Changing a minibinder against a peptidyl-tRNA hydrolase

The starting design is a 73-residue minibinder that lays its second helix, and the loop after it, against peptidyl-tRNA hydrolase from Methanohalobium. All structures and binding effects described here are computed predictions, not measurements.

Target sequence: MFYKLTKFVENLFPKNPTSEYIQVIVYCTKADLSSGDLSKKICDVSKKSSNKAPEKNLDIWNFNNNRDKQLLKCDDFSEMEEIFEEAEYGGVPASSICNVDNNIVLIAIGPDKTERISELTTNLERI

Starting design: NPPSIGGLSPEELEELYELAERLPLSEEEKRLYRRTRRRRAGFARRRRTPAEEAEEDAAIEEFYRSLRRRAAQ

Backbone model:
Amino acid sequence: MFYKLTKFVENLFPKNPTSEYIQVIVYCTKADLSSGDLSKKICDVSKKSSNKAPEKNLDIWNFNNNRDKQLLKCDDFSEMEEIFEEAEYGGVPASSICNVDNNIVLIAIGPDKTERISELTTNLERI
Amino acid sequence: NPPSIGGLSPEELEELYELAERLPLSEEEKRLYRRTRRRRAGFARRRRTPAEEAEEDAAIEEFYRSLRRRAAQ
């Protein structure tokens, strides 16, 4: 029976649970960075944020080399600043990179609990 | 009285979330939606003047009423 087969598959191969811990990178599209610059700065900001995270967060995030990441975009420098400040004030590991005008062009948030980070970044689009 | 988010009661805020999931949102409306989510989640709002807070609250209330008008059409 199709229903029983579907349940059997779901029970043997449950969907990967949503990662309990995640790192999110937010890029401000107004920055207009080249793809090469963007890639390098993403790596830099990701490392900086990871270096701020508690070891427990890193251990869970890195389990089985999982290190789940999302890359999101934002079109407003003011929103970038707000997200970064609220992450920091809320005790979520975070780092940023600014341009020459001192606008935040990239943020890395986490690794930390996915539920907590998703509240900071609700409905931002993925790149 | 307990503080509300943007002048909205908890019931109005839930209705806002329901409406926002059904209707297309502008980029400004998406930002307001995120602000309500962060405030509800308890993230502190750093360095806001009373005037800036009042302006944000008024924007959230207008966002809600605008969604209700659109949903009633």

The binder's second helix turns several arginines toward acidic residues on the target, including Glu79, Glu82 and Glu86. In the loop, binder Phe43 rests near target Leu120, while Ala44 and Arg46 meet target Tyr89. Each mutant is compared with the working design, the best so far, which begins as this starting sequence. Changes are always made in the binder.

What does glycine in place of Arg37 do?

Prediction: The modelled interface improves. Arg37, in the second helix, forms a salt bridge with target Glu119, whereas glycine makes no lasting contact. Nearby, binder Tyr33 gains a hydrogen bond to target Asn123 and Arg34 trades its hydrogen bond to that residue for packing. Binder Lys30 loses touch with Asn123, and Arg31 loses its bridge to target Asp76. Removing a long side chain may let the helix settle differently, though the contacts offer no clear reason for the gain. Gly37 is carried forward.

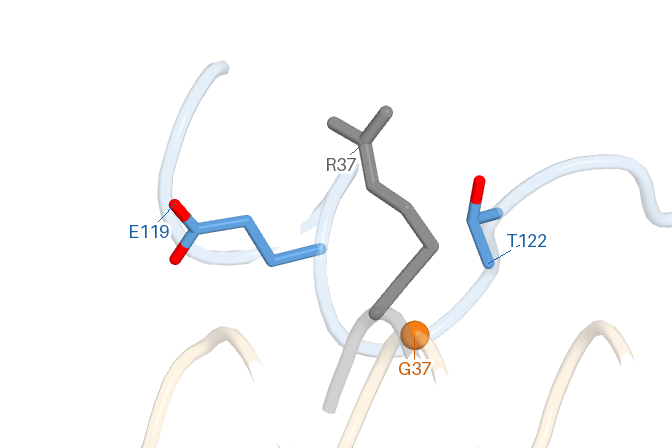
Glycine in place of Arg37 near target Glu119 and Thr122, with the old side chain in gray, the new in orange and target residues in blue. Here and below, any dashes link polar atoms that lie close in one sampled model; a bond that most other predictions lack is treated as absent in the text.

What about arginine back in place of Gly37, with leucine in place of Phe43 and glycine in place of Ala44?

Prediction: The combination is predicted to be severely damaging, leaving no reliable binding arrangement. In the working design, Phe43 lies against target Leu120, Glu86, Arg116 and Glu119, and Ala44 touches Tyr89. Leucine lacks the broad ring, and glycine has no side chain to offer. Since the starting design docks with Arg37, the loop changes are the likelier culprits.

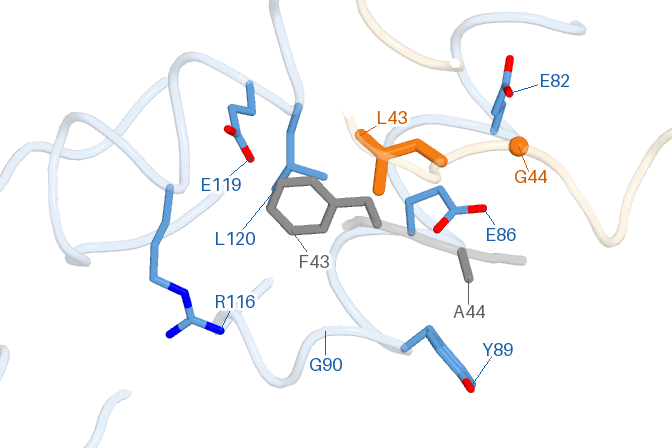
Leucine at 43 and glycine at 44, with target Glu86, Tyr89, Arg116 and Leu120.

Next, how do isoleucine in place of Arg35, alanine in place of Arg38 and serine in place of Arg47 fare?

Prediction: The modelled interface deteriorates sharply, and the binder's position becomes uncertain. On the helix, Arg35 pairs with target Glu82, while Arg38 bridges to Glu79, Glu82 and Glu86 and leans on Ile83 and Leu120. In the loop, Arg47 pairs with target Glu85. Stripping so much positive charge from opposite an acidic surface is a plausible cause, although the individual costs cannot be separated.

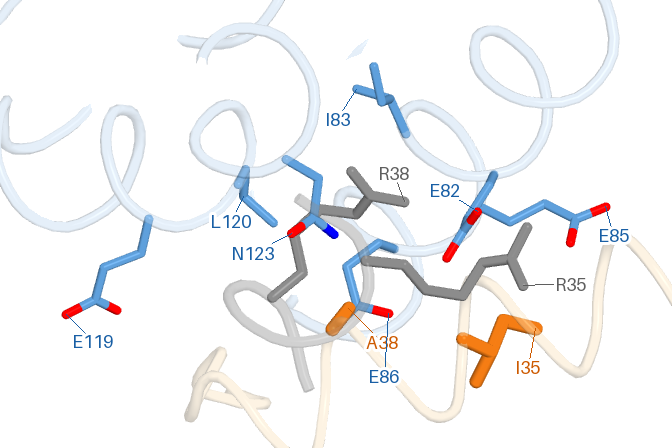
Alanine at 38 and isoleucine at 35, with target Glu82, Ile83, Glu86 and Leu120.

What happens with tyrosine in place of Arg35, serine in place of Ala44 and glutamine in place of Arg45?

Prediction: This mutant is computed to be highly unfavorable, with no dependable docking. Arg35 and the loop's Arg45 both form salt bridges with target Glu82, and Arg45 also lies along Glu86. Tyrosine and glutamine can donate hydrogen bonds, but neither balances a carboxylate's charge, which may explain the loss. The effect of serine beside target Tyr89 is hidden among the other changes.

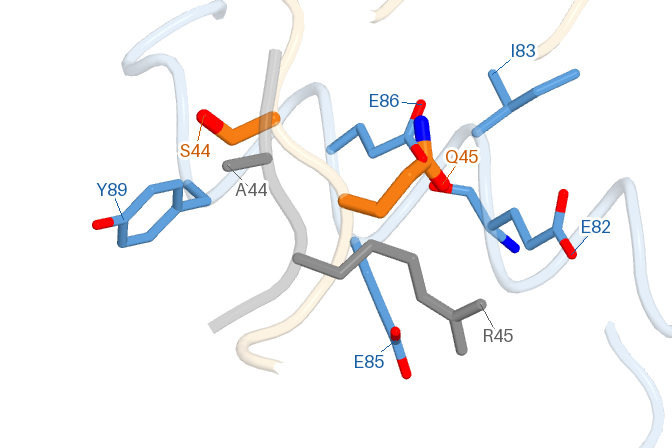
Glutamine at 45 and serine at 44, laid onto the working design's pose near target Glu82, Glu86 and Tyr89.

How does the binder respond to histidine in place of Tyr33 and isoleucine in place of Arg46?

Prediction: The modelled interface deteriorates badly, and the model cannot place the binder with confidence. Tyr33 touches and hydrogen-bonds to target Asn123, and Arg46 lies against target Tyr89. Histidine has a shorter reach than tyrosine, and branched isoleucine cannot stretch along an aromatic ring as arginine can. Either change could be responsible.

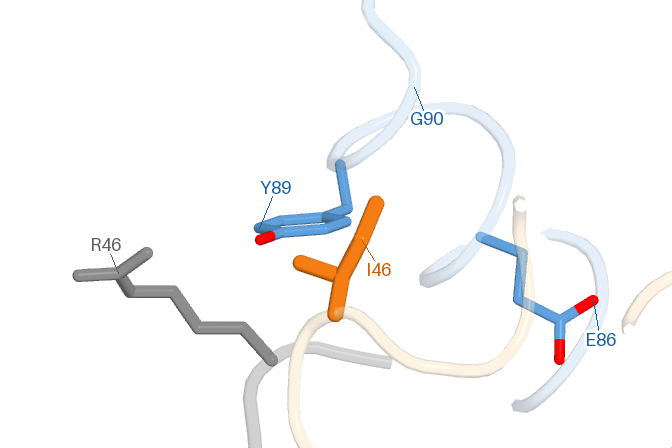
Isoleucine at 46, laid onto the working design's pose near target Glu86, Tyr89 and Gly90.

What follows from alanine in place of Tyr17 and leucine in place of Phe63?

Prediction: The pair is predicted to be advantageous. These positions lie in the first and third helices, and neither holds a steady contact with the target before or after. Binder Tyr33 even loses its hydrogen bond and packing with target Asn123. The contacts do not explain the gain, which might arise from how the binder's own helices fit together. Both changes join the working design.

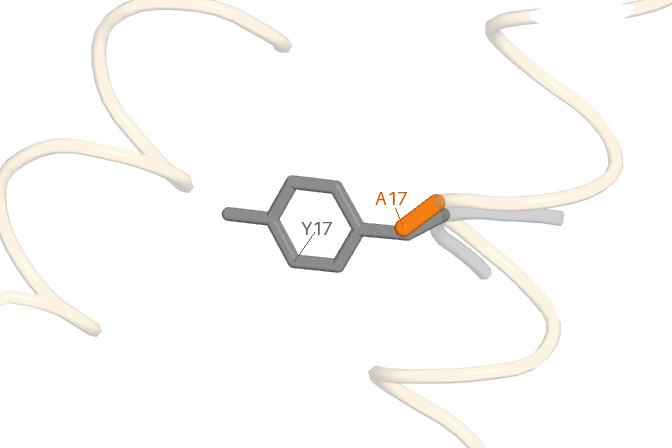
Alanine in place of Tyr17, with no target residue close enough to be drawn.

What about lysine in place of Glu27 together with histidine in place of Arg38?

Prediction: The mutant is computed to be strongly unfavorable and has no well-defined bound position. Glu27, early in the second helix, sits near the like charge of target Asp75, so lysine could in principle relieve a repulsion. Histidine, however, is short and mostly neutral, a poor substitute for an arginine spanning target Glu79, Glu82 and Glu86. That makes position 38 the more probable cause.

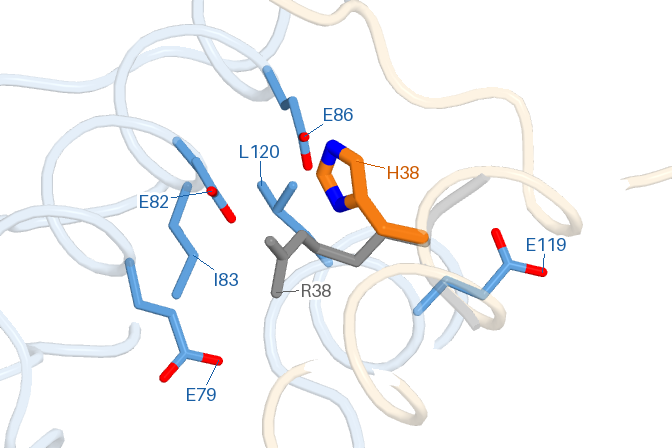
Histidine at 38, laid onto the working design's pose among target Glu79, Glu82, Ile83 and Glu86.

What does methionine in place of Phe43 do on its own?

Prediction: It is predicted to be very damaging, enough that no trustworthy complex emerges. The phenylalanine ring sits among target Leu120, Glu86, Arg116 and Glu119. Methionine is also hydrophobic, but it is slender and flexible. Taken with the earlier leucine mutant, this suggests that the site needs the shape of a flat, rigid ring as well as a nonpolar surface.

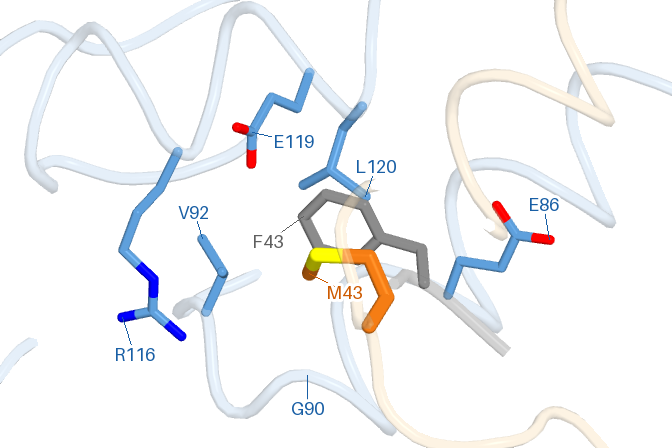
Methionine in place of Phe43, with target Glu86, Val92, Arg116, Glu119 and Leu120.

How do histidine in place of Arg34 and lysine in place of Arg35 work out?

Prediction: The modelled interface deteriorates greatly, with the docking left unresolved. Arg34 pairs with target Glu79 and runs alongside Thr122, Asn123 and Leu124, a span histidine is unlikely to cover. Lysine keeps the charge that Arg35 presents to target Glu82, but lacks arginine's flat, forked hydrogen-bonding tip. This mutant cannot tell us whether lysine alone would do.

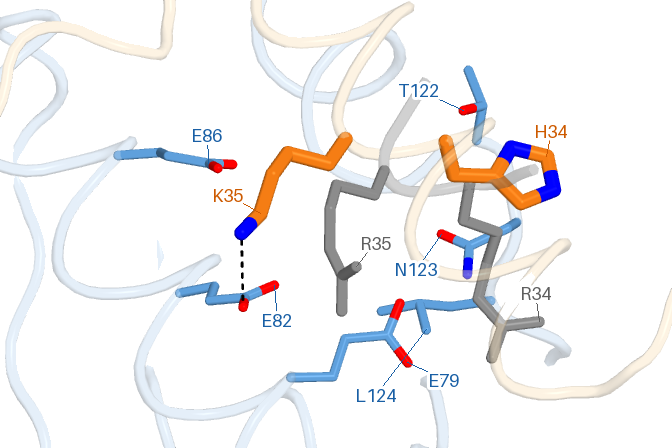
Histidine at 34 and lysine at 35, with target Glu79, Glu82, Thr122, Asn123 and Leu124.

What comes of aspartate in place of Glu27, glycine in place of Arg47 and valine in place of Arg48?

Prediction: Together they are computed to be favorable. Asp27 remains close to the like charge of target Asp75. Gly47 gives up the salt bridge to target Glu85, and position 48 has no persistent contact as either arginine or valine. With no new contact to account for it, the gain may reflect a change in the loop's shape or less crowding of its positive charges. The working design takes all three changes.

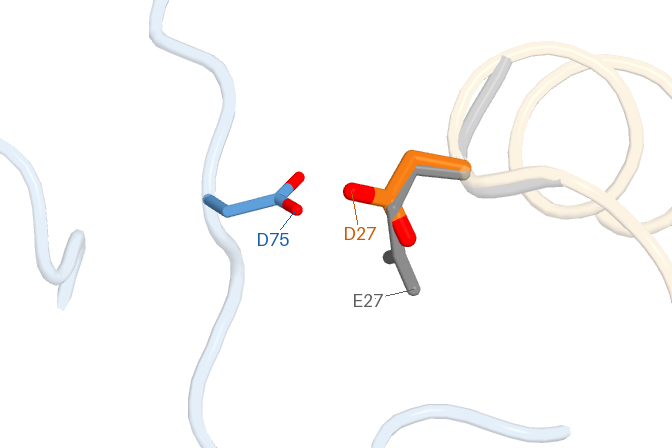
Aspartate in place of Glu27, beside target Asp75.

And lysine in place of Arg31, proline in place of Ala44 and lysine in place of Arg46?

Prediction: This set is predicted to be highly damaging, and the binder finds no convincing position. Arg31 now bridges to target Asp75 and touches Asp76 and Glu79, while Ala44 and Arg46 rest on target Tyr89. The lysines preserve charge, so the trouble may lie in losing arginine's shape, or in proline constraining the loop's backbone.

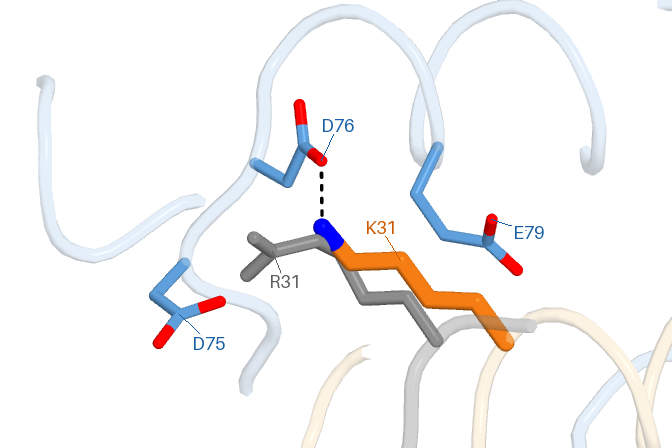
Lysine in place of Arg31, near target Asp75, Asp76 and Glu79.

What is the effect of isoleucine in place of Arg45 alone?

Prediction: The modelled interface deteriorates drastically, losing any reliable arrangement. Arg45 lies against target Glu82 and Glu86 and forms salt bridges with both. Isoleucine offers these carboxylates neither charge nor hydrogen bonds. The earlier mutant with neutral glutamine here is consistent with a need for a long, positive side chain.

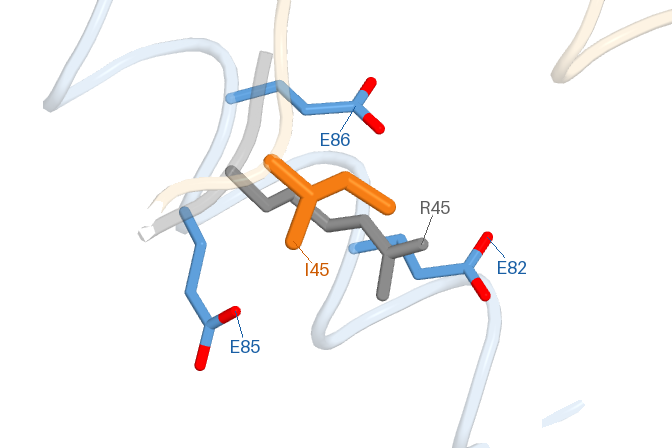
Isoleucine in place of Arg45, facing target Glu82, Glu85 and Glu86.

What about just glycine in place of Ala44?

Prediction: The change is computed to be unfavorable, though the binder still docks. Alanine's methyl group sits against target Tyr89, whereas glycine only grazes Tyr89, Glu85 and Glu86. Binder Arg31 gains a salt bridge to target Asp76, evidently without making up the difference. Lost packing and a floppier loop are both plausible reasons, and Ala44 stays.

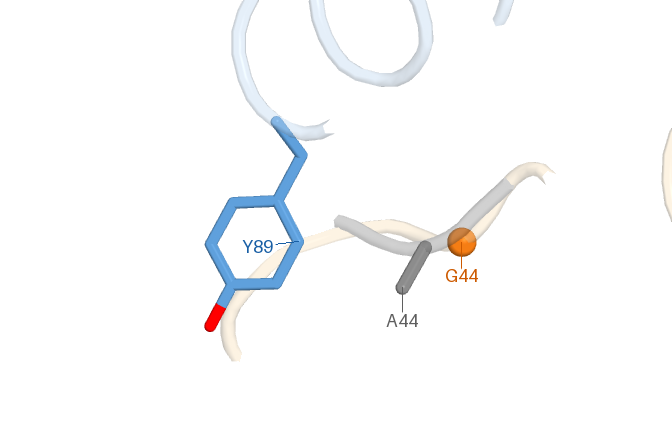
Glycine in place of Ala44, next to target Tyr89.

What if tyrosine in place of Arg38 accompanies glycine in place of Ala44?

Prediction: The pair is predicted to be severely damaging, with no credible docking. Glycine alone costs less than this, so the further loss points to position 38. Tyrosine could in principle lie against target Ile83 and Leu120, but it cannot replace arginine's salt bridges to the surrounding glutamates.

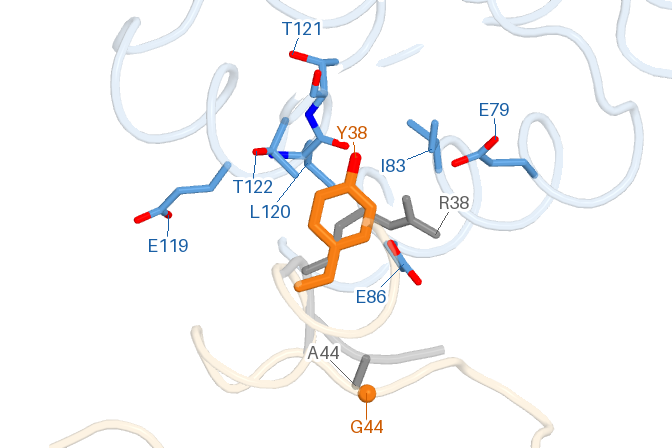
Tyrosine at 38 and glycine at 44, laid onto the working design's pose with target Glu79, Ile83, Glu86 and Leu120.

How do serine in place of Ala44 and alanine in place of Glu55 fare?

Prediction: The modelled interface improves. Serine keeps the contact with target Tyr89, which fits the idea that a small side chain serves better here than none. Position 55, in the third helix, makes no steady target contact either way. Removing its negative charge might suit an acidic target, but the contacts do not show which change helps. Both are kept.

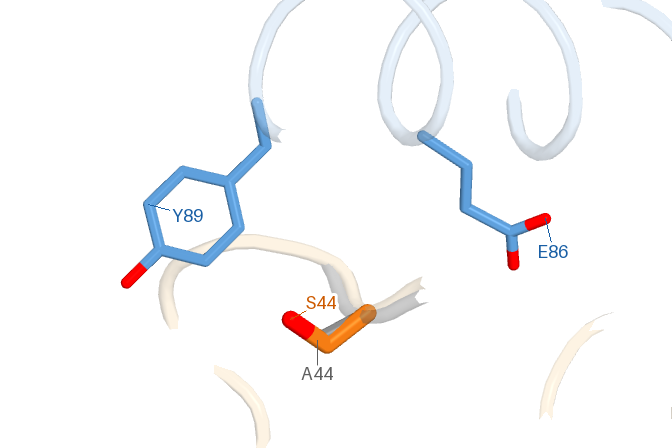
Serine in place of Ala44, with target Glu86 and Tyr89.

What happens with glutamate back in place of Asp27 and tyrosine in place of Arg35?

Prediction: This mutant is computed to be very unfavorable, and its placement is unreliable. Glu27 restores a longer acid near target Asp75, but earlier working designs dock with it. Suspicion therefore falls on Tyr35, which cannot reproduce arginine's salt bridge to target Glu82. Neither change is adopted.

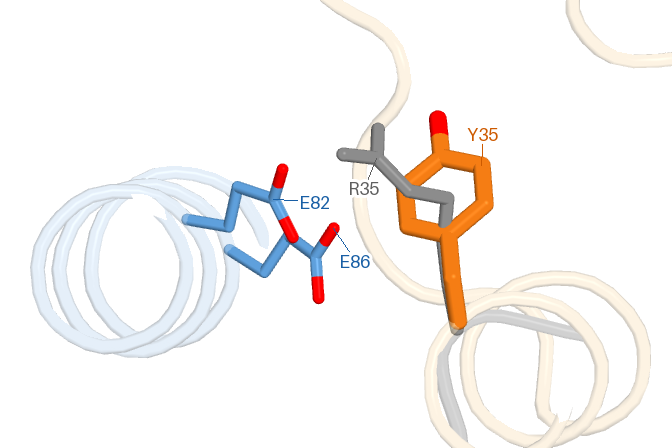
Tyrosine at 35, laid onto the working design's pose near target Glu82 and Glu86.

The best design overall is the mutant that adds Ser44 and Ala55, on top of Ala17, Asp27, Gly37, Gly47, Val48 and Leu63. Its interface is confidently modelled, and it is predicted to be far better than the start.

Final design: NPPSIGGLSPEELEELAELAERLPLSDEEKRLYRRTGRRRAGFSRRGVTPAEEAAEDAAIEELYRSLRRRAAQ

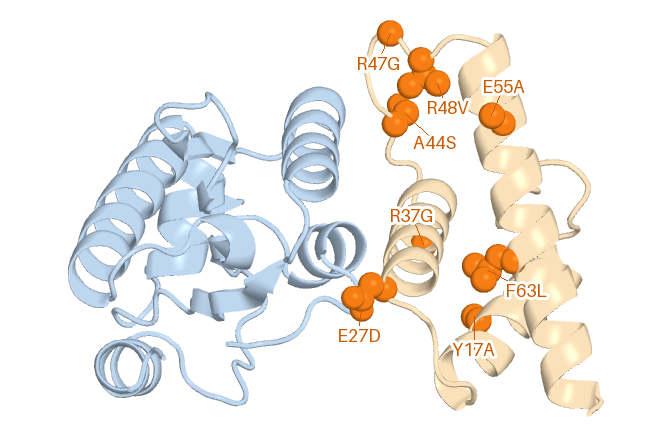
The final complex, with the target in pale blue, the binder in pale orange and side chains that differ from the start as orange spheres.

Against this target, the predictions favor long, positive side chains facing the acidic patch. Binder Arg38 sits among target Glu79, Glu82 and Glu86, flanked by Arg34 on Glu79, Arg35 on Glu82 and Arg45 on Glu86. They also favor an aromatic ring at binder position 43 against target Leu120, and a small residue, serine or alanine, at 44 against target Tyr89. Arg31 near target Asp75 and Arg46 on target Tyr89 are worth keeping, though, like Arg34, Arg35 and Arg38, they are only ever changed in combination.

The predictions argue against neutral replacements for the central arginines, methionine at 43 and glycine at 44. Yet not every salt bridge is needed: those from binder positions 37 and 47 both disappear in mutants with better modelled interfaces. The computed gains come from changes at the margins or away from the target, with the central arginines and Phe43 left in place.